User: The target is a YbhB/YbcL family Raf kinase inhibitor-like protein from Pseudomonadota.

Target sequence: MPNGSKVVAAAVRGDCGGGNQSPALAWTTPPAGTRSLAITLHDPDAPKAGGWWHWLAFDLPAPTRRLPRGAANGGLPPGSRQSANDYAQAGYDGPCPPAGKSHHYVLTIWALDVDRLDVHNLAPADLARQFDGHVLGKARLTALFGR

Starting minibinder: MEKEVSFEEMKELVKKAVDDPNFQALFILDDDDGDEYTLFLYDEDDEDEEYEEVEYRARLTKEEAEEIIKIMDR

Co-folded model of the target and the binder:
């Protein structure tokens, strides 16, 4: 796998010299019965138990099929919500692993069977666990990034 | 696994993905110069999570990327 090829400078966190923009995304038609979508970016390789959650967006309208670059900054469809990530910020904070080792960054689009999640002020991992009873399908990709 | 493909190959892969019952995501990456796009399509086996994803990459013009996005929107 080419070094850094899956994570562009625009998506890398500012502390690592990047633009800190959520990536442009598109996806195929979710499973029948989908009532909302969620999107997460997760680094399971971080030294924190449960990894590091970089982006948690949810309650996206079911007809949504793509997002522009930087959508985490005011470009999500109406009704969409974003949780605090593990940087304690609502929205997107890009990859910035410690020097010397590449981390896996797992982006997942979740198709959920509810219009809205009934959740309030949960820690990122606890929020992600609330998807489990509602998942009809997921589309996932994994990027490697290191410095 | 990564595979470099042509625009026509990527277009056929995307058409197949749209018709496939598998739910799939796609990254759209800009070139540093802003005139070319790298498109990633990931094909994940829905039977087992132990295998590696197959990543397809194509370097596309803006018009080519827009055409592929239209196929996703159909």
């Amino acid at each position: 796998m080419p070094n850094g090829s899956k994570v562009v400078a625009a998506a890398v966190r500012g502390d690592c010299g990047g633009g800190n923009q959520s990536p442009a995304l598109a996806w195929t038609t979710p499973p029948a019965g989908t009532r909302s979508l969620a999107i997460t970016l997760h680094d399971p390789d971080a030294p924190k138990a449960g990894g590091w959650w970089h982006w948690l967006a949810f309650d996206l309208p079911a007809p949504t099929r793509r997002l522009p670059r930087g959508a985490a900054n005011g470009g999500l469809p109406p009704g969409s919500r974003q949780s605090a990530n593990d940087y304690a910020q609502a929205g997107y904070d890009g990859p910035c692993p410690p020097a010397g080792k590449s981390h896996h960054y797992v982006l997942t689009i979740w198709a959920l069977d509810v219009d809205r999640l009934d959740v309030h002020n949960l820690a990122p991992a606890d929020l992600a666990r609330q998807f489990d009873g509602h998942v009809l399908g997921k589309a996932r990709l994994t990027a490697l990034f290191g410095r | 696994m990564e595979k470099e493909v042509s625009f026509e190959e990527m277009k056929e892969l995307v058409k197949k993905a749209v018709d496939d019952p598998n739910f799939q995501a796609l990254f759209i990456l800009d070139d540093d110069d802003g005139d070319e796009y790298t498109l990633f399509l990931y094909d994940e086996d829905d039977e087992d999570e132990e295998y590696e994803e197959v990543e397809y990459r194509a370097r596309l013009t803006k018009e080519e990327a827009e055409e592929i996005i239209k196929i996703m929107d159909r």

Model: All structures and binding changes here are computed predictions, not laboratory measurements.

User: With the starting binder as the reference, does binding get stronger or weaker with E44P+E55G?

Model: Most likely neither, by prediction. Binder E44 has no lasting contact with the target, and neither does the proline. E55 only grazes target K6, so glycine gives up little.

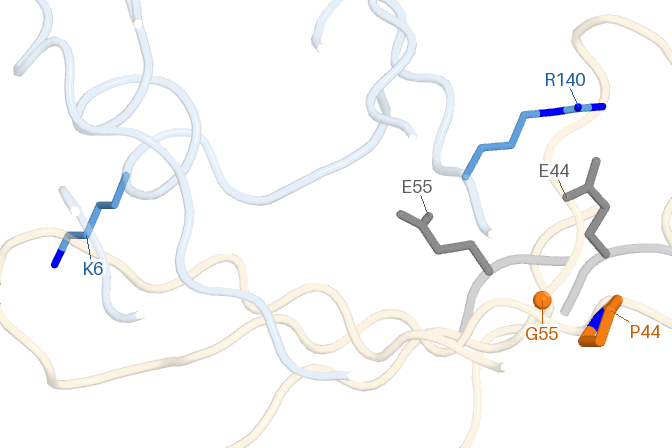
E44P+E55G with target K6 and R140; old side chains are gray, new ones orange and target residues blue. In every panel, a dashed line is a polar contact in that particular model; some don't hold up in repeat predictions, and the text doesn't count them.

User: What would you expect from L26M+E55D?

Model: Expect roughly unchanged binding. Binder L26 pairs with target A26 through a backbone hydrogen bond, whereas methionine rests against target L107, I109, R140 and L141. Binder F27 meanwhile loses target L25 and L107, so the changes may cancel. D55 only brushes target T142.

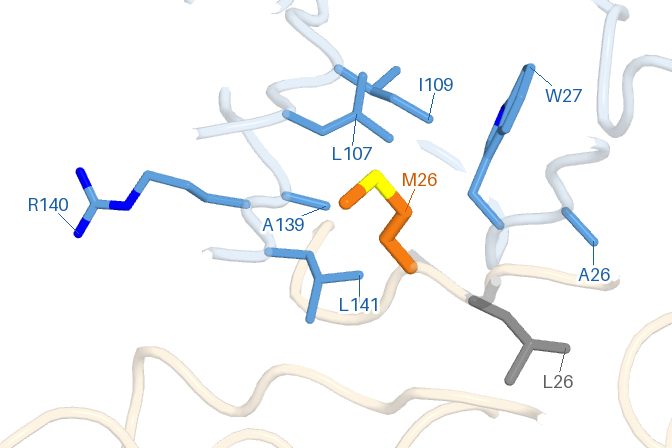
L26M with target A26, L107, I109 and L141.

User: Does the I28T+D30S mutant gain or lose affinity?

Model: It loses predicted affinity. In the reference, binder I28 hydrogen-bonds to the backbone of target A24, and D30 forms a salt bridge with target R69. The mutant cannot be placed reliably on the target. Serine cannot supply that charge and threonine is less hydrophobic than isoleucine, so either could be responsible.

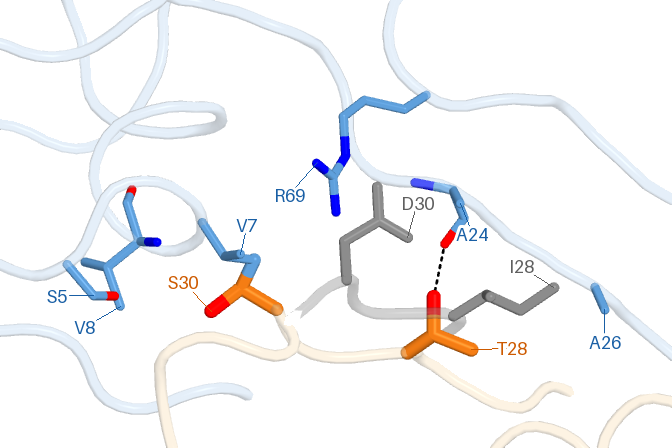
I28T+D30S with target A24 and R69.

User: Is binding better or worse with N22Q+I69Q?

Model: Most likely neither, the predictions say. Binder position 22 skims target T28 either way, and Q69 keeps little of isoleucine's contact with target R66. The binder resettles, with A25 replacing Q24 as the backbone partner of target T28. We keep the starting reference.

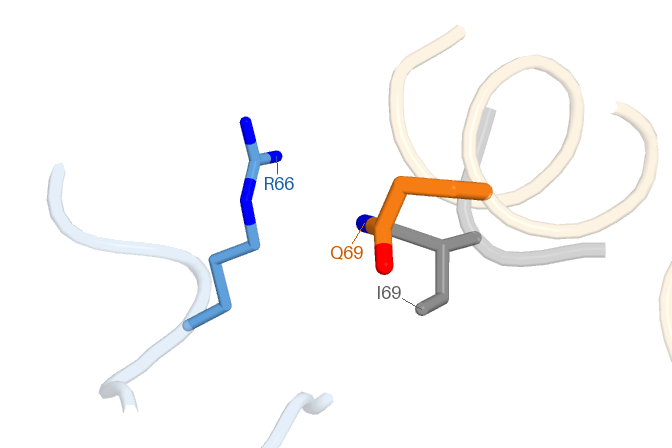
I69Q with target R66.

User: What should I expect from D32E+E55Y?

Model: Expect stronger binding, probably. Binder E55 hardly reaches target K6, but tyrosine lies against target R140 and L141 and hydrogen-bonds to the R140 backbone. Position 32 goes from no contact to a faint one with target A9 and A10, and binder I28 gains target L25. The ring plausibly helps by covering nonpolar surface, though its effect is not isolated. This mutant becomes the reference.

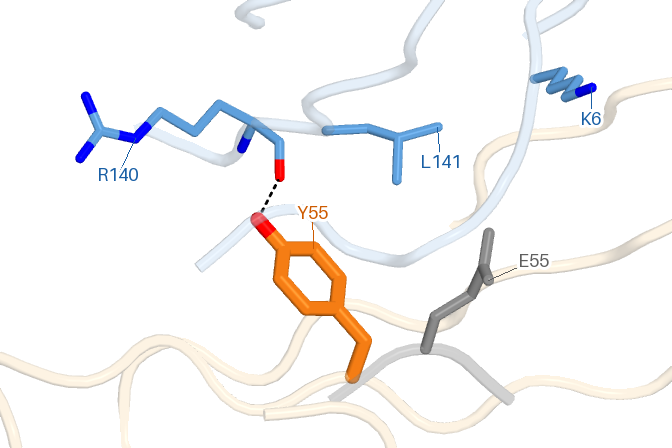
E55Y with target K6, R140 and L141.

User: Does Q24L+Y42A gain or lose against that reference?

Model: Neither gain nor loss is predicted. Binder L24 keeps glutamine's hydrogen bonds to target T28, as suits bonds made by the backbone. A42 gives up tyrosine's contact with target A139, and binder Y55 lets go of target R140, so those contacts seem dispensable.

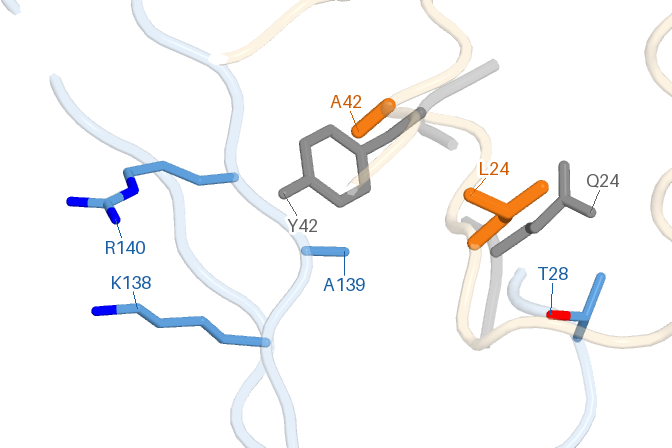
Q24L+Y42A with target T28, A139 and R140.

User: Does the L26W+F27S mutant fare better or worse against the target?

Model: Worse, most likely, in the prediction. Binder W26 keeps the backbone pairing with target A26 and adds contact with target W27 and T28. But binder F27 covers target L25, L107, I109, R140 and L141, while serine offers only a hydrogen bond to the target A24 backbone. The binder shifts, and uncovering that mostly hydrophobic patch is a likely cost.

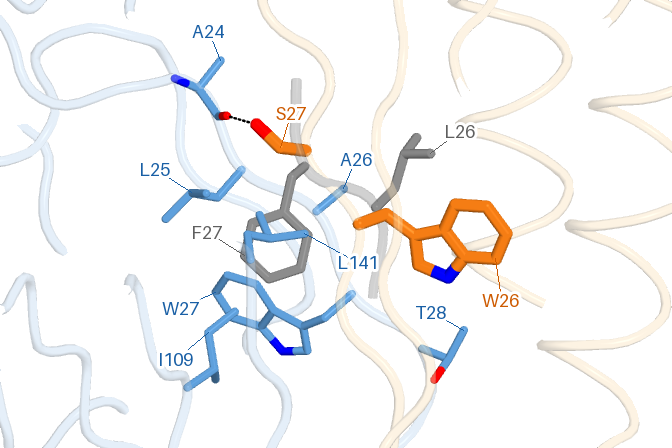
L26W+F27S with target A24, L25, A26, I109 and L141.

User: What would you expect with E2N+Y42Q?

Model: Expect about the same binding. Binder position 2 loses its contact with target N3, and position 42 trades contact with target A139 for a hydrogen bond to the target R140 backbone. Binder Y55 again releases that arginine without an evident net cost.

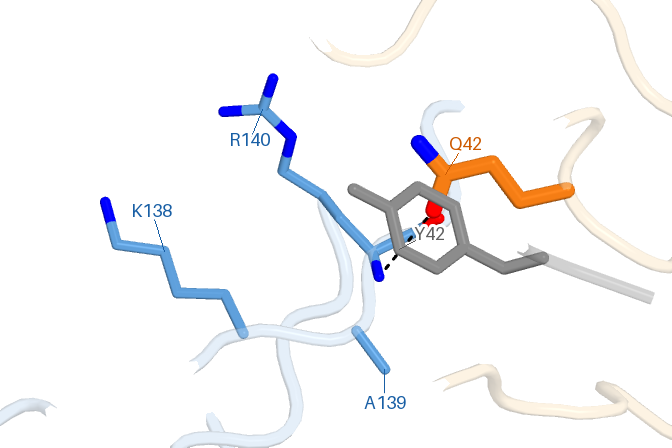
Y42Q with target K138, A139 and R140.

User: Does A25L+L29V gain or lose affinity?

Model: It is predicted to lose affinity. Binder A25 touches target W27, while leucine reaches target I109, A139 and L141. However, binder F27 loses target I109 and R140, and V29 gives up leucine's contact with target V8, only grazing target A24. The new leucine may compete with F27 for space, or valine may be too short.

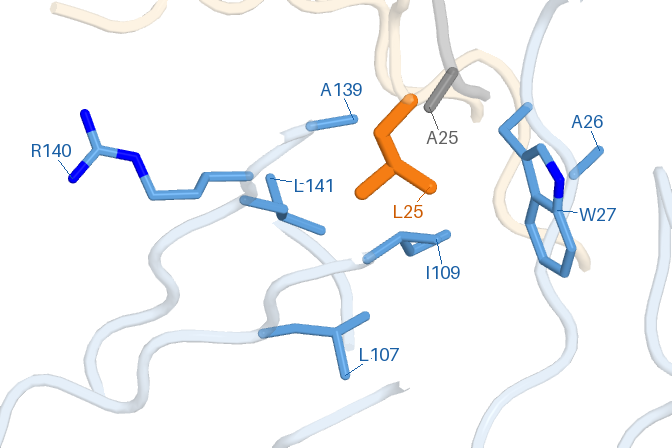
A25L with target W27, I109, A139 and L141.

User: Is binding better or worse with F27L+L29Y?

Model: Better, most likely, as modelled. Binder L27 keeps target L25 and L141 and adds P23, while giving up L107, I109 and R140. Y29 extends position 29's reach from target V8 to V7 and P23 as well. The binder moves, and its F23 gains target T28, T29 and A111. Unlike serine, leucine keeps position 27 hydrophobic, which may let the strand resettle favorably. Both mutations enter the reference.

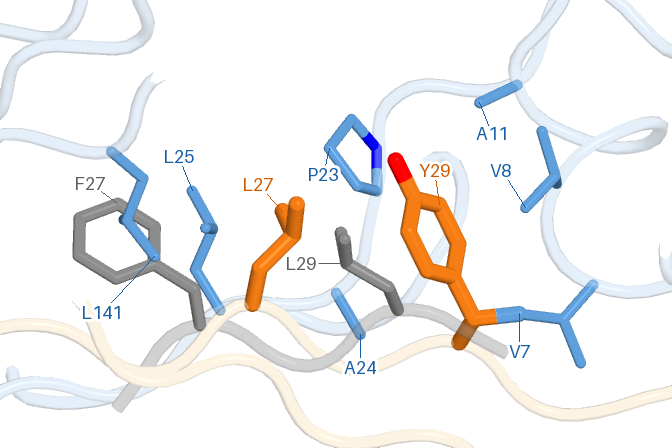
F27L+L29Y with target V7, V8, P23, L25 and L141.

User: What would you expect from A25I+Y29D+D73E?

Model: Expect much stronger binding, probably. Binder A25 now touches only target L141, whereas isoleucine also covers I109, A139 and R140. D29 leaves target V8 and P23, sits against K6 and V7, and hydrogen-bonds to the V7 backbone. E73 gives up aspartate's salt bridge with target R66. As the binder repositions, its E44 gains target L141 and hydrogen bonds to T142, while its Y42 and E53 release target R140.

Isoleucine suits a strand and may fit better beside L27 than leucine did beside F27, and aspartate suits the nearby lysine. No single mutation can take the credit, and all three join the reference.

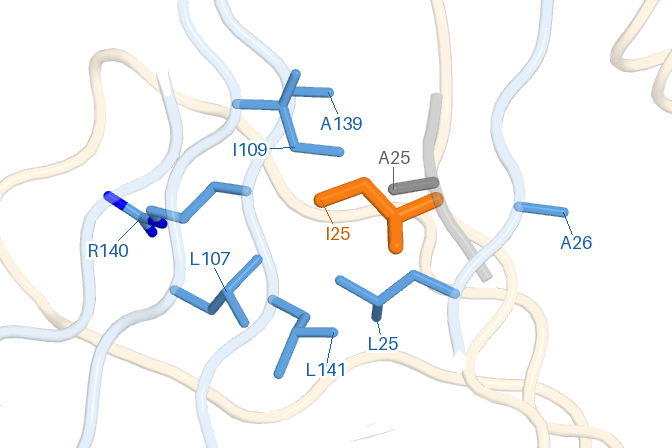
A25I with target I109, A139, R140 and L141.

User: Does L26V+E52S gain or lose relative to this reference?

Model: It loses a great deal of predicted affinity. Binder V26 keeps the backbone pairing with target A26 but lacks leucine's packing there. S52 drops glutamate's faint contacts with target R140 and T142. Binder D45 and D48 also lose their backbone hydrogen bonds to target R140, so the cost may partly lie in that loop.

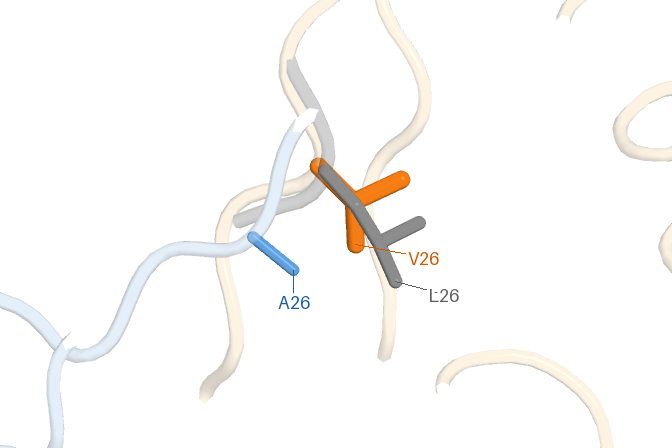
L26V with target A26.

User: Can you tell me whether binding gets worse or better with A17Q+E66D?

Model: Much worse, most likely, by prediction. Binder position 17 only brushes target T28 either way. Binder E66 forms a salt bridge with target R66, which D66 lacks, presumably because it is shorter despite having the same charge. Binder E44 also loses target L141 and T142, which the local contacts do not explain.

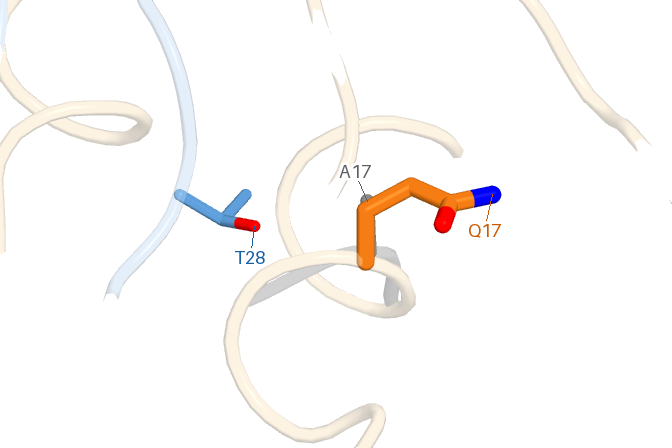
A17Q with target T28.

User: What should I expect from D29M+E53Y?

Model: Expect weaker binding, likely. Binder M29 touches target V7 and V8 but loses aspartate's K6 contact and hydrogen bond to V7. Y53 swaps glutamate's hold on target A143 and L144 for contact with T142 and a hydrogen bond to H104. Binder Y51 loses target P44 and V106, perhaps displaced by the new ring.

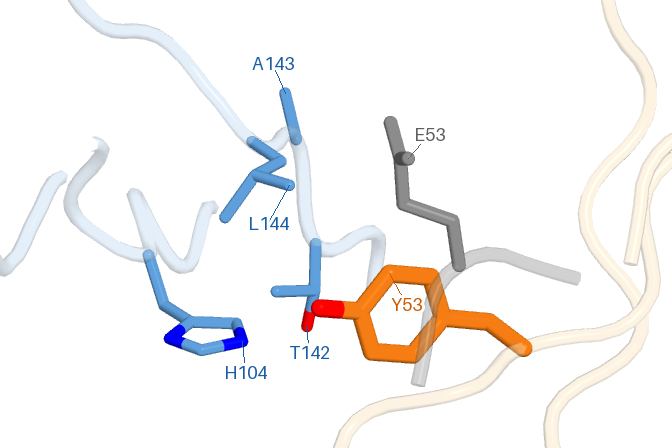
E53Y with target H104, T142, A143 and L144.

User: Does L26V+D48N gain or lose affinity?

Model: It loses heavily in predicted affinity. Binder V26 again keeps only the backbone pairing with target A26. N48 lacks the backbone hydrogen bond that D48 makes to target R140, and binder E44 loses target L141 and T142. Two large drops with L26V cast suspicion on valine, although each comes with a second mutation that removes an acid near target R140.

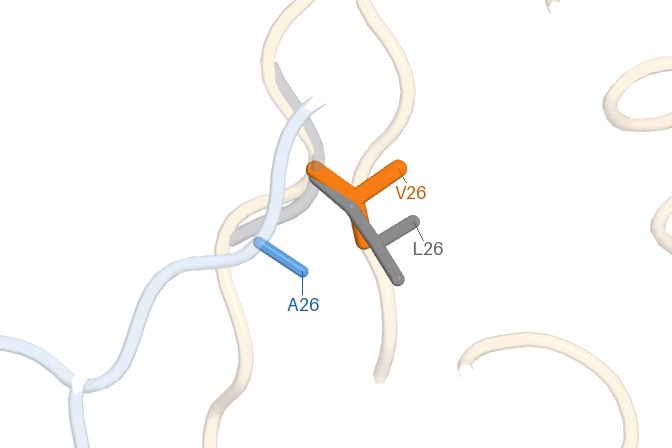
L26V with target A26.

User: Is binding better or worse with L26K+E44P+R74F?

Model: Far worse, most likely, and the predicted complex is too uncertain to show new contacts. Lysine puts a charge where binder L26 rests against target A26, while binder R74 only grazes target T29 and R65. Proline at 44 was tolerated when that position made no contact, but E44 now forms a salt bridge with target R140 and hydrogen bonds with T142. Losing those is a plausible cause, though not an isolated one.

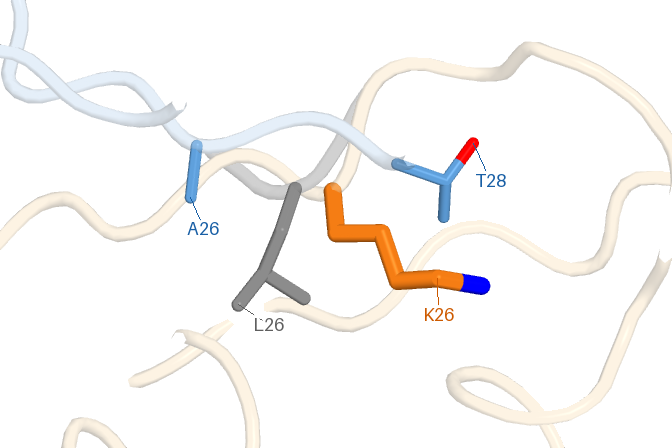
L26K with target A26 and T28.

User: Which design is best overall, and what does this target want?

Model: The best carries A25I+F27L+L29D+D32E+E55Y+D73E. Its predicted binding is far better than the start's, with a confidently modelled interface.

Final sequence: MEKEVSFEEMKELVKKAVDDPNFQILLIDDDEDGDEYTLFLYDEDDEDEEYEEVYYRARLTKEEAEEIIKIMER

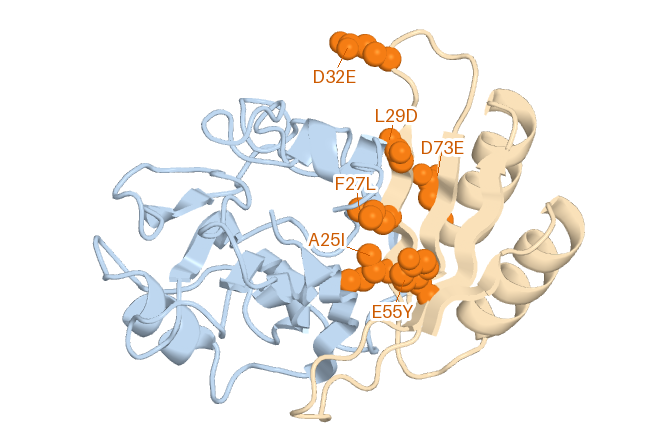
The final complex, with the target pale blue, the binder pale orange and side chains that differ from the start as orange spheres.

The predictions favor a binder whose backbone at 24, 26 and 28 pairs with target T28, A26 and A24. Alongside, they favor hydrophobic side chains: binder F23 against target W27, P30, P31 and A111, I25 over target I109, A139 and L141, L26 on target A26, L27 against target P23 and L141, and I28 on target L25.

Around that core, they favor acids facing the target's basic residues: binder D29 and D31 by target K6, D30 at R69, the long E66 at R66, and E44 at R140 and T142. The binder's loop extends the interface, with the D45 and D48 backbones at target R140, Y51 by target H104 and V106, and E53 at target L144. Binder positions 24 and 42 look tolerant of other side chains.

With the caution that every mutation was tried in combination, the predictions argue against small polar residues at binder 27 and 28, valine or lysine at 26, shortening E66, and removing acids at 30 or from the loop spanning 44 to 53 once it engages the target.